User: Which surface of this ArsR-family transcriptional regulator from Nitrosopumilus does the 66-residue minibinder cover?

Target: MSDRESMLTEIIHKNPGLHYSEIIRVSGLKNGVLSYYLTKLESNGTIKIEREKNKTRFFTPTITHEEIRIIVFLRKETSRRILSVLSDSDGLKFKRIVEKVGKSAPTISQNLSKLIASDLVVLKLENSEKKYYLKRNSTLKKLIKKCQINNSYK

Starting binder: GLEDLFGEKDKELYKKFIELVKKYGGKNSELIKELLIQVLIMSDVEDEEFRKQFFKKLEKMLKKNQ

This is the structural model for those sequences.
């Protein structure tokens, strides 16, 4: 027992915050089979389920609230791209973020404001120009790095 | 605070936001803070029609949150 339990635990460990439908696709298991094993793994404390509205996300049981918050942003394409380009840079002006991410200025503006409000991005005024920086936070940096090598975020 | 991040050329945008908050703004300080951040970032969007539509939407949000 059970190669399937071990596989699912590994999937969730390597890919924190996947939705149920995403685990179906990654695992290749059918709906009823996956539901049975995820329920079993949660009941014995091997995984943690976070519920938000109509959607669930799956994590290892040691996941912290801070990590969950950051992973939720990394699972959103525009927010992920903004965090990634800022991680690779030493401060960027708004126009450079728009260029590097390749989405409309209104879209970048909306996502960037949420990242600033959530304390993941810092806005500074330098030489009368606004620059945006990744917040200095070792958990954030670590999770962005993991995200960059993990296909489940794409 | 955040108002210190408005440079000389952006002072009119800040004034416009404050006038709307005084007219329609309620007691939801978290909404007002998020909207101020949006105004601050929007000052770098060089599109006057977008700015007009942004402030129309902002006014609607403030009226709903009275």
């Amino acid at each position: 027992m059970s190669d399937r339990e071990s596989m699912l635990t590994e999937i969730i460990h390597k890919n924190p915050g996947l939705h149920y439908s995403e685990i179906i696709r990654v695992s290749g298991l059918k709906n009823g089979v996956l539901s049975y094993y995820l329920t079993k793994l949660e009941s014995n404390g091997t995984i943690k389920i976070e519920r938000e509205k109509n959607k669930t996300r799956f994590f290892t049981p040691t996941i912290t609230h801070e990590e969950i918050r950051i992973i939720v942003f990394l699972r959103k394409e525009t927010s992920r791209r903004i965090l990634s380009v800022l991680s690779d840079s030493d401060g960027l002006k708004f126009k450079r973020i728009v260029e590097k991410v390749g989405k409309s200025a209104p879209t970048i503006s909306q996502n960037l404001s949420k990242l600033i409000a959530s304390d993941l991005v810092v806005l500074k005024l330098e030489n009368s120009e606004k620059k945006y920086y990744l917040k200095r936070n070792s958990t954030l940096k670590k999770l962005i790095k993991k995200c960059q090598i993990n296909n489940s975020y794409k | 605070g955040l108002e210190d991040l408005f440079g000389e050329k952006d002072k009119e945008l800040y004034k416009k936001f404050i006038e709307l908050v005084k007219k329609y703004g309620g007691k939801n300080s978290e909404l007002i803070k998020e909207l101020l951040i949006q105004v601050l970032i929007m000052s770098d969007v060089e599109d006057e029609e977008f700015r007009k539509q942004f402030f129309k939407k902002l006014e609607k949000m403030l009226k709903k949150n009275q």

Advisor: It covers a helical face of the target, including Phe94 and the stretch from Ala105 to Ala117, and the neighboring strands bearing Leu123, Lys130 and Tyr132. The binder meets it with its second helix, flanking loops and a residue each from its other helices. Every structure and binding effect here is computed rather than measured.

User: Each trial edits the binder and is compared with the template, the best design so far. What does p.Gly7Thr do?

Advisor: It is predicted to be beneficial and becomes the template. Gly7, in the opening loop, has no lasting contact, whereas threonine rests against the target's Leu125, plausibly adding nonpolar surface and steadying the loop. The backbone of binder Leu40 also gains a hydrogen bond to target Lys130.

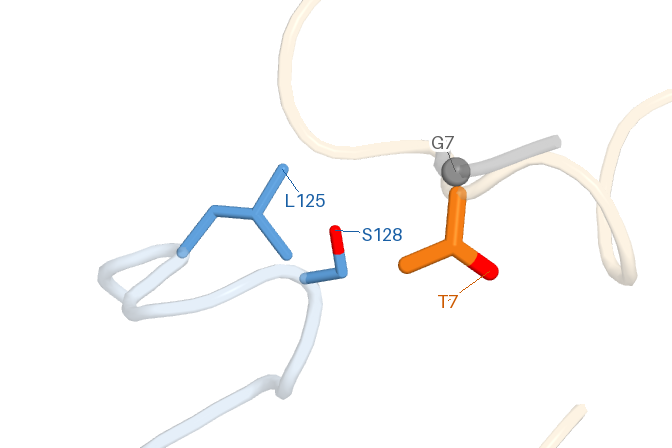
The p.Gly7Thr site near Leu125 and Ser128, with the old residue gray, the new orange and the target's residues blue. The close-ups each come from a single predicted structure, whose polar contacts are dashed; the discussion ignores those that don't recur across predictions.

User: And p.Leu5Arg/p.Ile37Lys/p.Leu40Glu/p.Glu46Tyr?

Advisor: This is computed to be strongly unfavorable, with no reliable binding arrangement. In the template, Leu5 and Leu40 cover the target's Leu123, Ile37 lies against its Ser113, Ile116 and Ala117, and Glu46 pairs with its Lys95. Putting three charges on largely nonpolar surface probably costs the most.

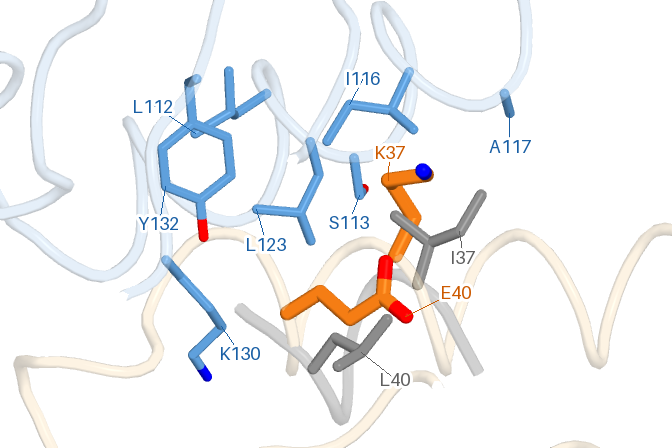
Edits p.Ile37Lys/p.Leu40Glu overlaid on the template's pose, near target Ile116, Ala117 and Leu123.

User: What about p.Leu40Met/p.Ile41Gln/p.Val45Asn/p.Glu46Ser?

Advisor: The set is predicted to be highly deleterious. Ile41, on the second helix, sits among the target's Phe94, Ser109, Leu112, Ser113 and Tyr132; glutamine reaches only the last two, forming hydrogen bonds. Asn45 bonds to target Ser109, but Met40 leaves Leu123 and Ser46 drops the Lys95 salt bridge. The new hydrogen bonds apparently cannot repay the losses.

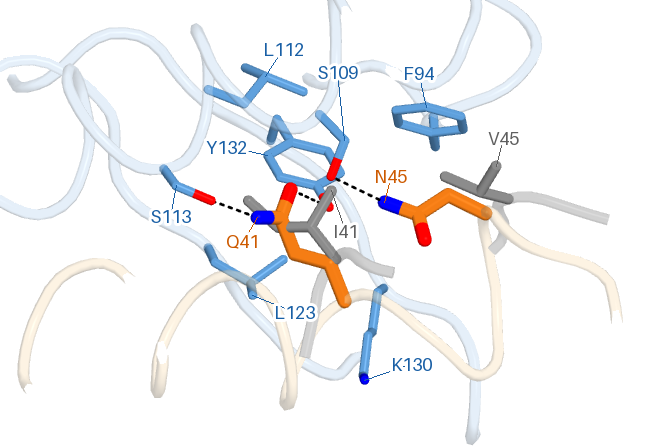
Edits p.Ile41Gln/p.Val45Asn beside target Phe94, Ser109, Ser113 and Tyr132.

User: How does p.Val45Ile fare?

Advisor: It is predicted to be neutral, so the template stands. Val45, in the loop after the second helix, touches the target's Phe94. Isoleucine's extra carbon also reaches Ala105, without evident gain.

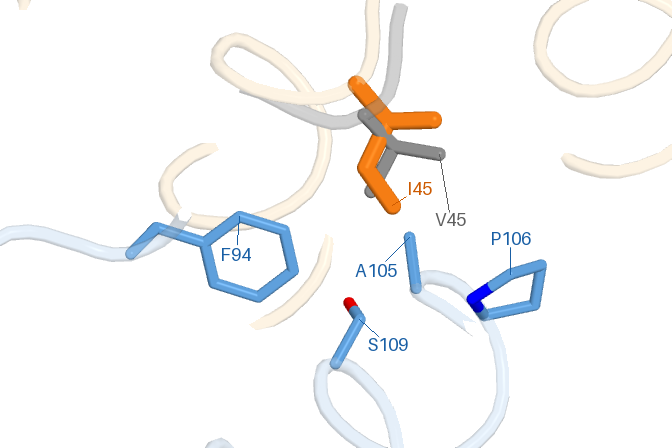
Edit p.Val45Ile beside target Phe94 and Ala105.

User: And within p.Leu5Met/p.Glu34Asp/p.Ile37Phe/p.Val45Ile?

Advisor: That combination is computed to be unfavorable. Met5 keeps leucine's contacts with target Leu123 and Lys124, and Asp34 adds bonds to Ser113 and Lys114. However, Phe37 loses target Ala117, and binder Asp44 leaves Phe94. The ring may fit poorly at position 37, though this trial cannot single it out.

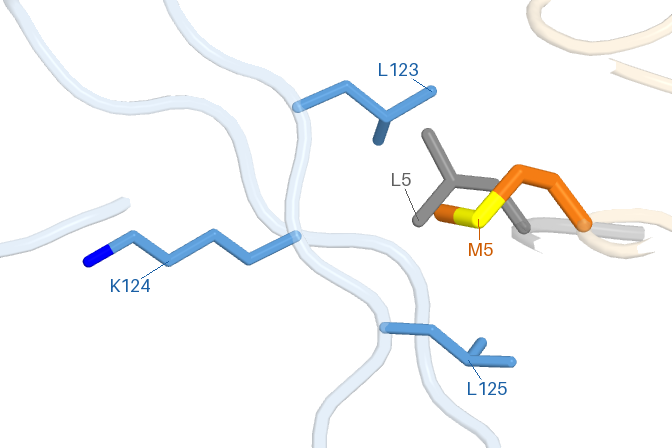
Edit p.Leu5Met beside target Leu123, Lys124 and Leu125.

User: What happens with p.Val45Thr?

Advisor: The predicted effect is neutral. Threonine is branched like valine and still meets the target's Phe94, so this position seems to tolerate a hydroxyl. Nearby, binder Asp44 settles against target Lys130 while Leu40 loses its backbone bond to that lysine.

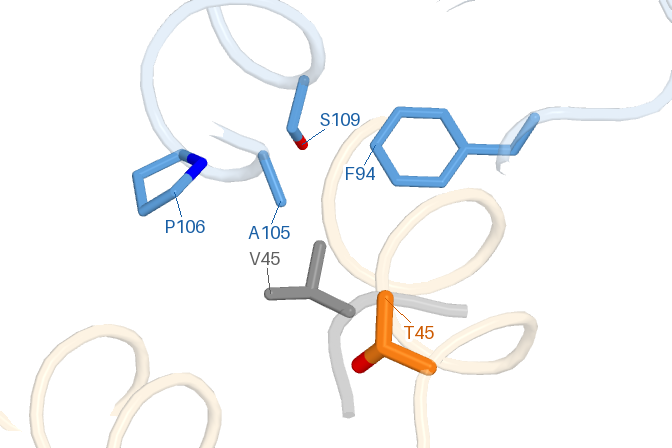
Edit p.Val45Thr beside target Phe94 and Ser109.

User: What about p.Leu5Ile/p.Leu40Phe/p.Ile41Asp?

Advisor: These edits are predicted to be severely deleterious, and the binder cannot be placed with confidence. Aspartate would bury a charge where Ile41 meets the target's Phe94 and Leu112, a likely cause. Reshaping both residues over target Leu123 may contribute.

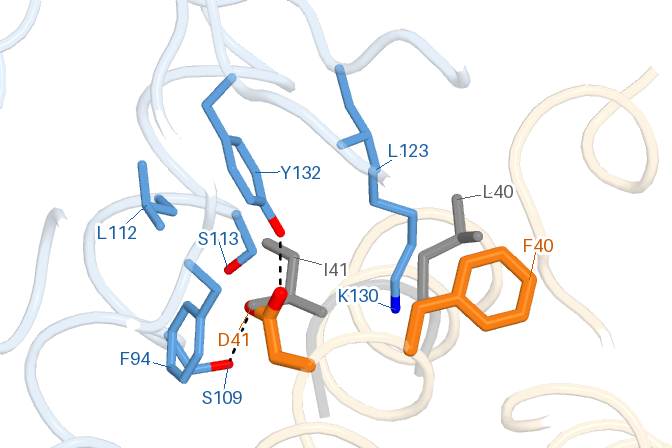
Edits p.Leu40Phe/p.Ile41Asp near target Phe94, Leu112 and Leu123.

User: And p.Leu5Val/p.Ile37Asn/p.Ile41Asn/p.Asp44Met?

Advisor: The result is computed to be very unfavorable, with no dependable complex. Both isoleucines that face the target's helix turn polar, and methionine cannot form Asp44's salt bridge with target Lys130. Nonpolar and charge complementarity probably suffer together.

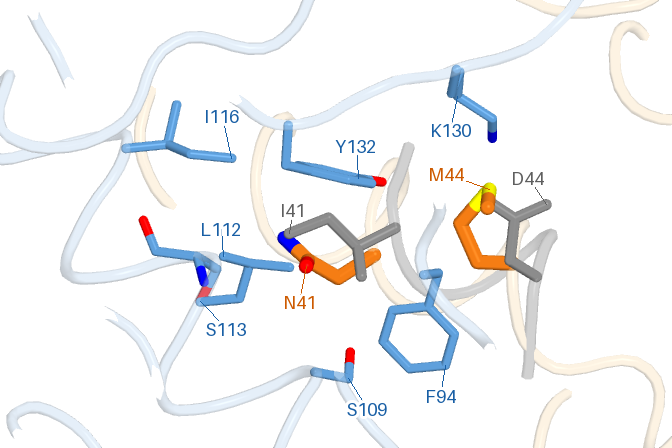
Edits p.Ile41Asn/p.Asp44Met overlaid on the template's pose, near target Phe94, Leu112 and Lys130.

User: How about p.Ile37Thr/p.Gln38Tyr/p.Leu40Val?

Advisor: It is predicted to be deleterious. Of isoleucine's three target partners, Thr37 only grazes Ile116. Val40 keeps the backbone bond but no longer reaches target Leu123. Tyr38 leans more firmly on Ser113 than glutamine does, seemingly too little to offset the two shorter side chains.

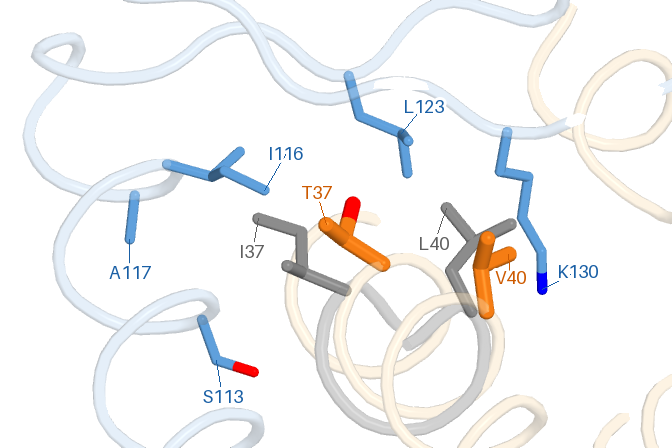
Edits p.Ile37Thr/p.Leu40Val near target Ile116, Ala117 and Leu123.

User: What does p.Leu5Asp/p.Ile37Lys/p.Asp44Pro/p.Val45Ala do?

Advisor: It is computed to be strongly unfavorable, yielding no trustworthy pose. Charges replace the nonpolar residues facing target Leu123 and Ile116, and alanine offers Phe94 less surface. Proline removes the salt bridge to target Lys130 and may distort the end of the binder's second helix.

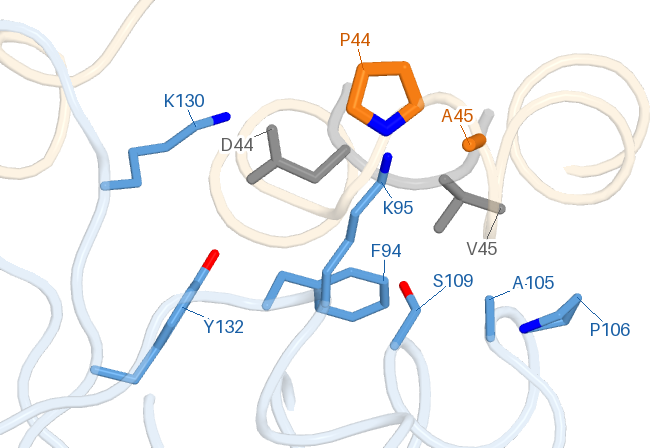
Edits p.Asp44Pro/p.Val45Ala overlaid on the template's pose, near target Phe94 and Lys130.

User: And p.Leu5Tyr/p.Asp44Ile/p.Phe50Val?

Advisor: A large deleterious effect is predicted, and the binder's placement becomes uncertain. Isoleucine cannot pair with the target's Lys130, and valine removes the third-helix ring that rests on its Pro106. Tyrosine may also crowd target Leu123, but the three effects cannot be separated.

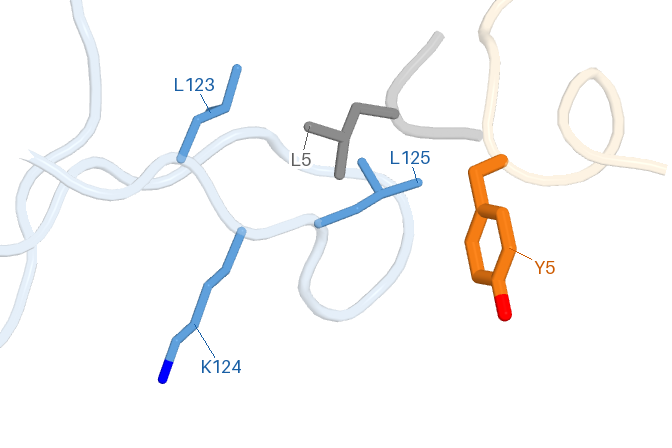
Edit p.Leu5Tyr overlaid on the template's pose, near target Leu123 and Lys124.

User: What about p.Val45Ile/p.Glu46Asp/p.Phe50Tyr?

Advisor: This is computed to be favorable, and all three enter the template. Ile45 adds the target's Ala105, Tyr50 keeps a ring on Pro106, and binder Gln38 reaches Gln110. Yet Asp46 and Asp44 lose the salt bridges to target Lys95 and Lys130, and Ile41 leaves Ser113, so the contacts do not readily explain the gain. Since p.Val45Ile alone is predicted to be neutral, the other edits or the combination presumably matter.

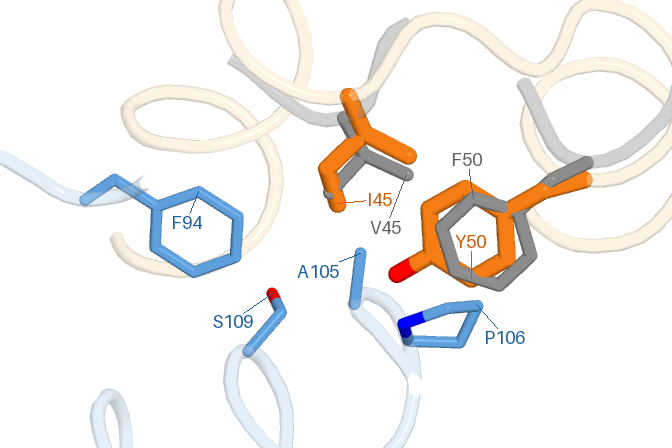
Edits p.Val45Ile/p.Phe50Tyr beside target Phe94, Ala105 and Pro106.

User: How does p.Leu5Glu/p.Asp10Glu/p.Lys33Arg/p.Ser43His fare?

Advisor: It is predicted to be highly deleterious, with no credible docked structure. The edits at 10 and 33 preserve charge, but Glu5 puts an acid where leucine covers the target's Leu123. Histidine also adds bulk where Ser43 skims target Lys130. Those two are the likelier causes.

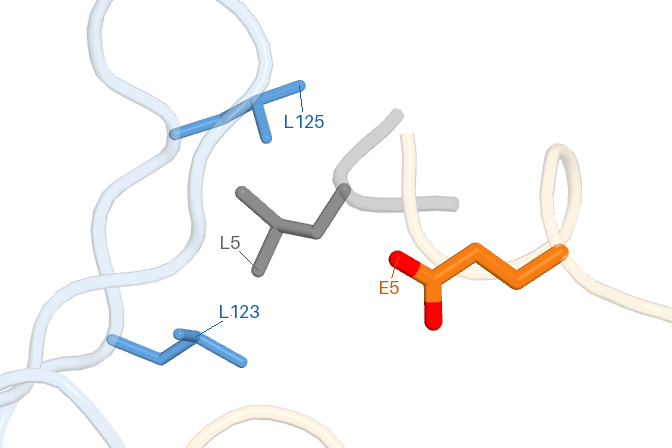
Edit p.Leu5Glu overlaid on the template's pose, near target Leu123 and Leu125.

User: And p.Leu5Phe/p.Glu30Trp/p.Ile37Val/p.Gln38Leu?

Advisor: The computed outcome is very unfavorable. Phe5 spreads across the target's Leu123, Lys124 and Leu125, but binder Thr7 loses Leu125. Val37 retains only target Ile116, Leu38 shifts from Gln110 to Ser113, and Trp30 finds no stable partner. Thinner coverage at 37 and a disturbed opening loop may outweigh the additions, which include Asp44's restored salt bridge.

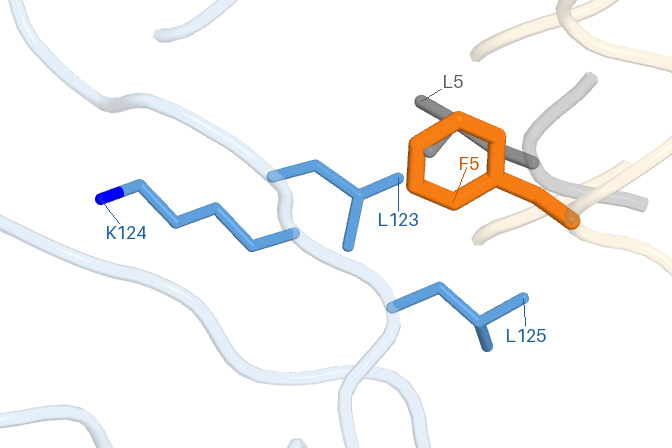
Edit p.Leu5Phe beside target Leu123, Lys124 and Leu125.

User: What happens with p.Asp4Ser/p.Leu5Ser/p.Leu40Ala/p.Tyr50Phe?

Advisor: Together they are predicted to be strongly deleterious. Ser5 still touches the target's Leu123 and bonds to its backbone, but Ala40 loses that residue. Ser4 and Phe50 keep their predecessors' contacts, so shrinking both leucines over Leu123 is the most plausible explanation.

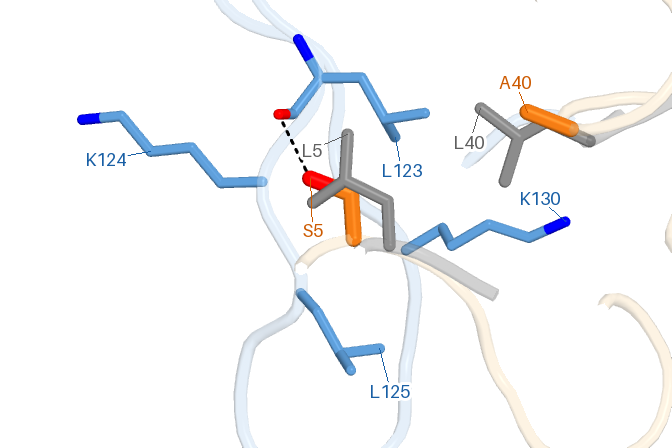
Edits p.Leu5Ser/p.Leu40Ala near target Leu123 and Lys130.

User: And p.Lys16Arg?

Advisor: It is predicted to be neutral and is not kept. This first-helix position retains its charge, and neither side chain engages the target persistently.

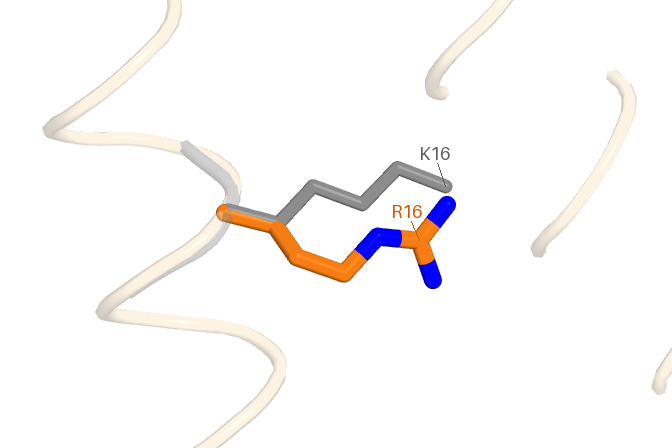
Edit p.Lys16Arg, with no target residue close enough to draw.

User: What about p.Asp4Glu/p.Asp10Glu/p.Ile41Val/p.Ser43Ala?

Advisor: The set is predicted to be beneficial and becomes the template. The longer Glu10, on the first helix, keeps the salt bridge to target Lys130 and also lies against it. Val41 preserves isoleucine's contacts, while Glu4 and Ala43 remain marginal. Binder Asp44 regains Lys130 and bonds to target Tyr132, and Thr7 moves from Leu125 to Lys130. A closer fit around that lysine may explain the gain, though no single edit can be credited.

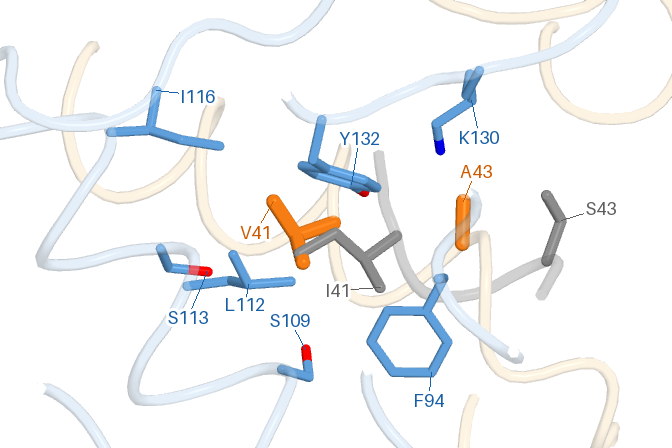
Edits p.Ile41Val/p.Ser43Ala near target Phe94, Leu112, Lys130 and Tyr132.

User: And p.Glu19Ser/p.Gln38Ala/p.Glu48Pro?

Advisor: These are predicted to be neutral, leaving the template unchanged. Positions 19 and 48 have no sustained target contact before or after. Ala38, like glutamine, only brushes the target's Ser113, which binder Val41 now also meets.

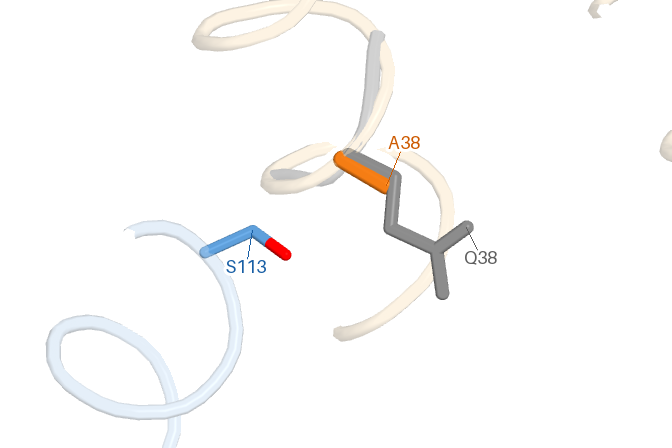
Edit p.Gln38Ala beside target Ser113.

User: Which design is best overall?

Advisor: The template carrying p.Asp4Glu/p.Gly7Thr/p.Asp10Glu/p.Ile41Val/p.Ser43Ala/p.Val45Ile/p.Glu46Asp/p.Phe50Tyr. These edits are computed to be strongly favorable relative to the start, and the interface is confidently predicted.

Final binder: GLEELFTEKEKELYKKFIELVKKYGGKNSELIKELLIQVLVMADIDDEEYRKQFFKKLEKMLKKNQ

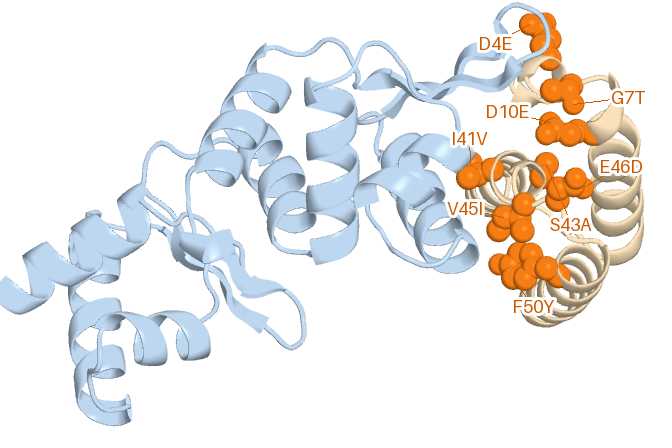
The final complex, with the target pale blue, the binder pale orange and side chains that differ from the start as orange spheres.

User: What does this target want from a binder?

Advisor: The predictions favor an aliphatic core: leucines at binder positions 5 and 40 over the target's Leu123, isoleucine at 37 against Ile116 and Ala117, and valine or isoleucine at 41 among Phe94, Leu112 and Tyr132. Position 45 accepts valine, isoleucine or threonine against Phe94, and the best design keeps an aromatic ring at 50 on Pro106.

Around the target's Lys130, they favor threonine at binder position 7 and acids at 10 and 44. The salt bridge to target Lys95 appears dispensable, and binder positions 16, 19, 38 and 48 tolerate some change.

They disfavor charged or polar residues in the core, shortening positions 5, 37 or 40, adding rings there, and removing the acid at 44. These warnings come from combined edits, so individual costs remain uncertain, but extra hydrogen bonds do not appear to make up for lost nonpolar packing.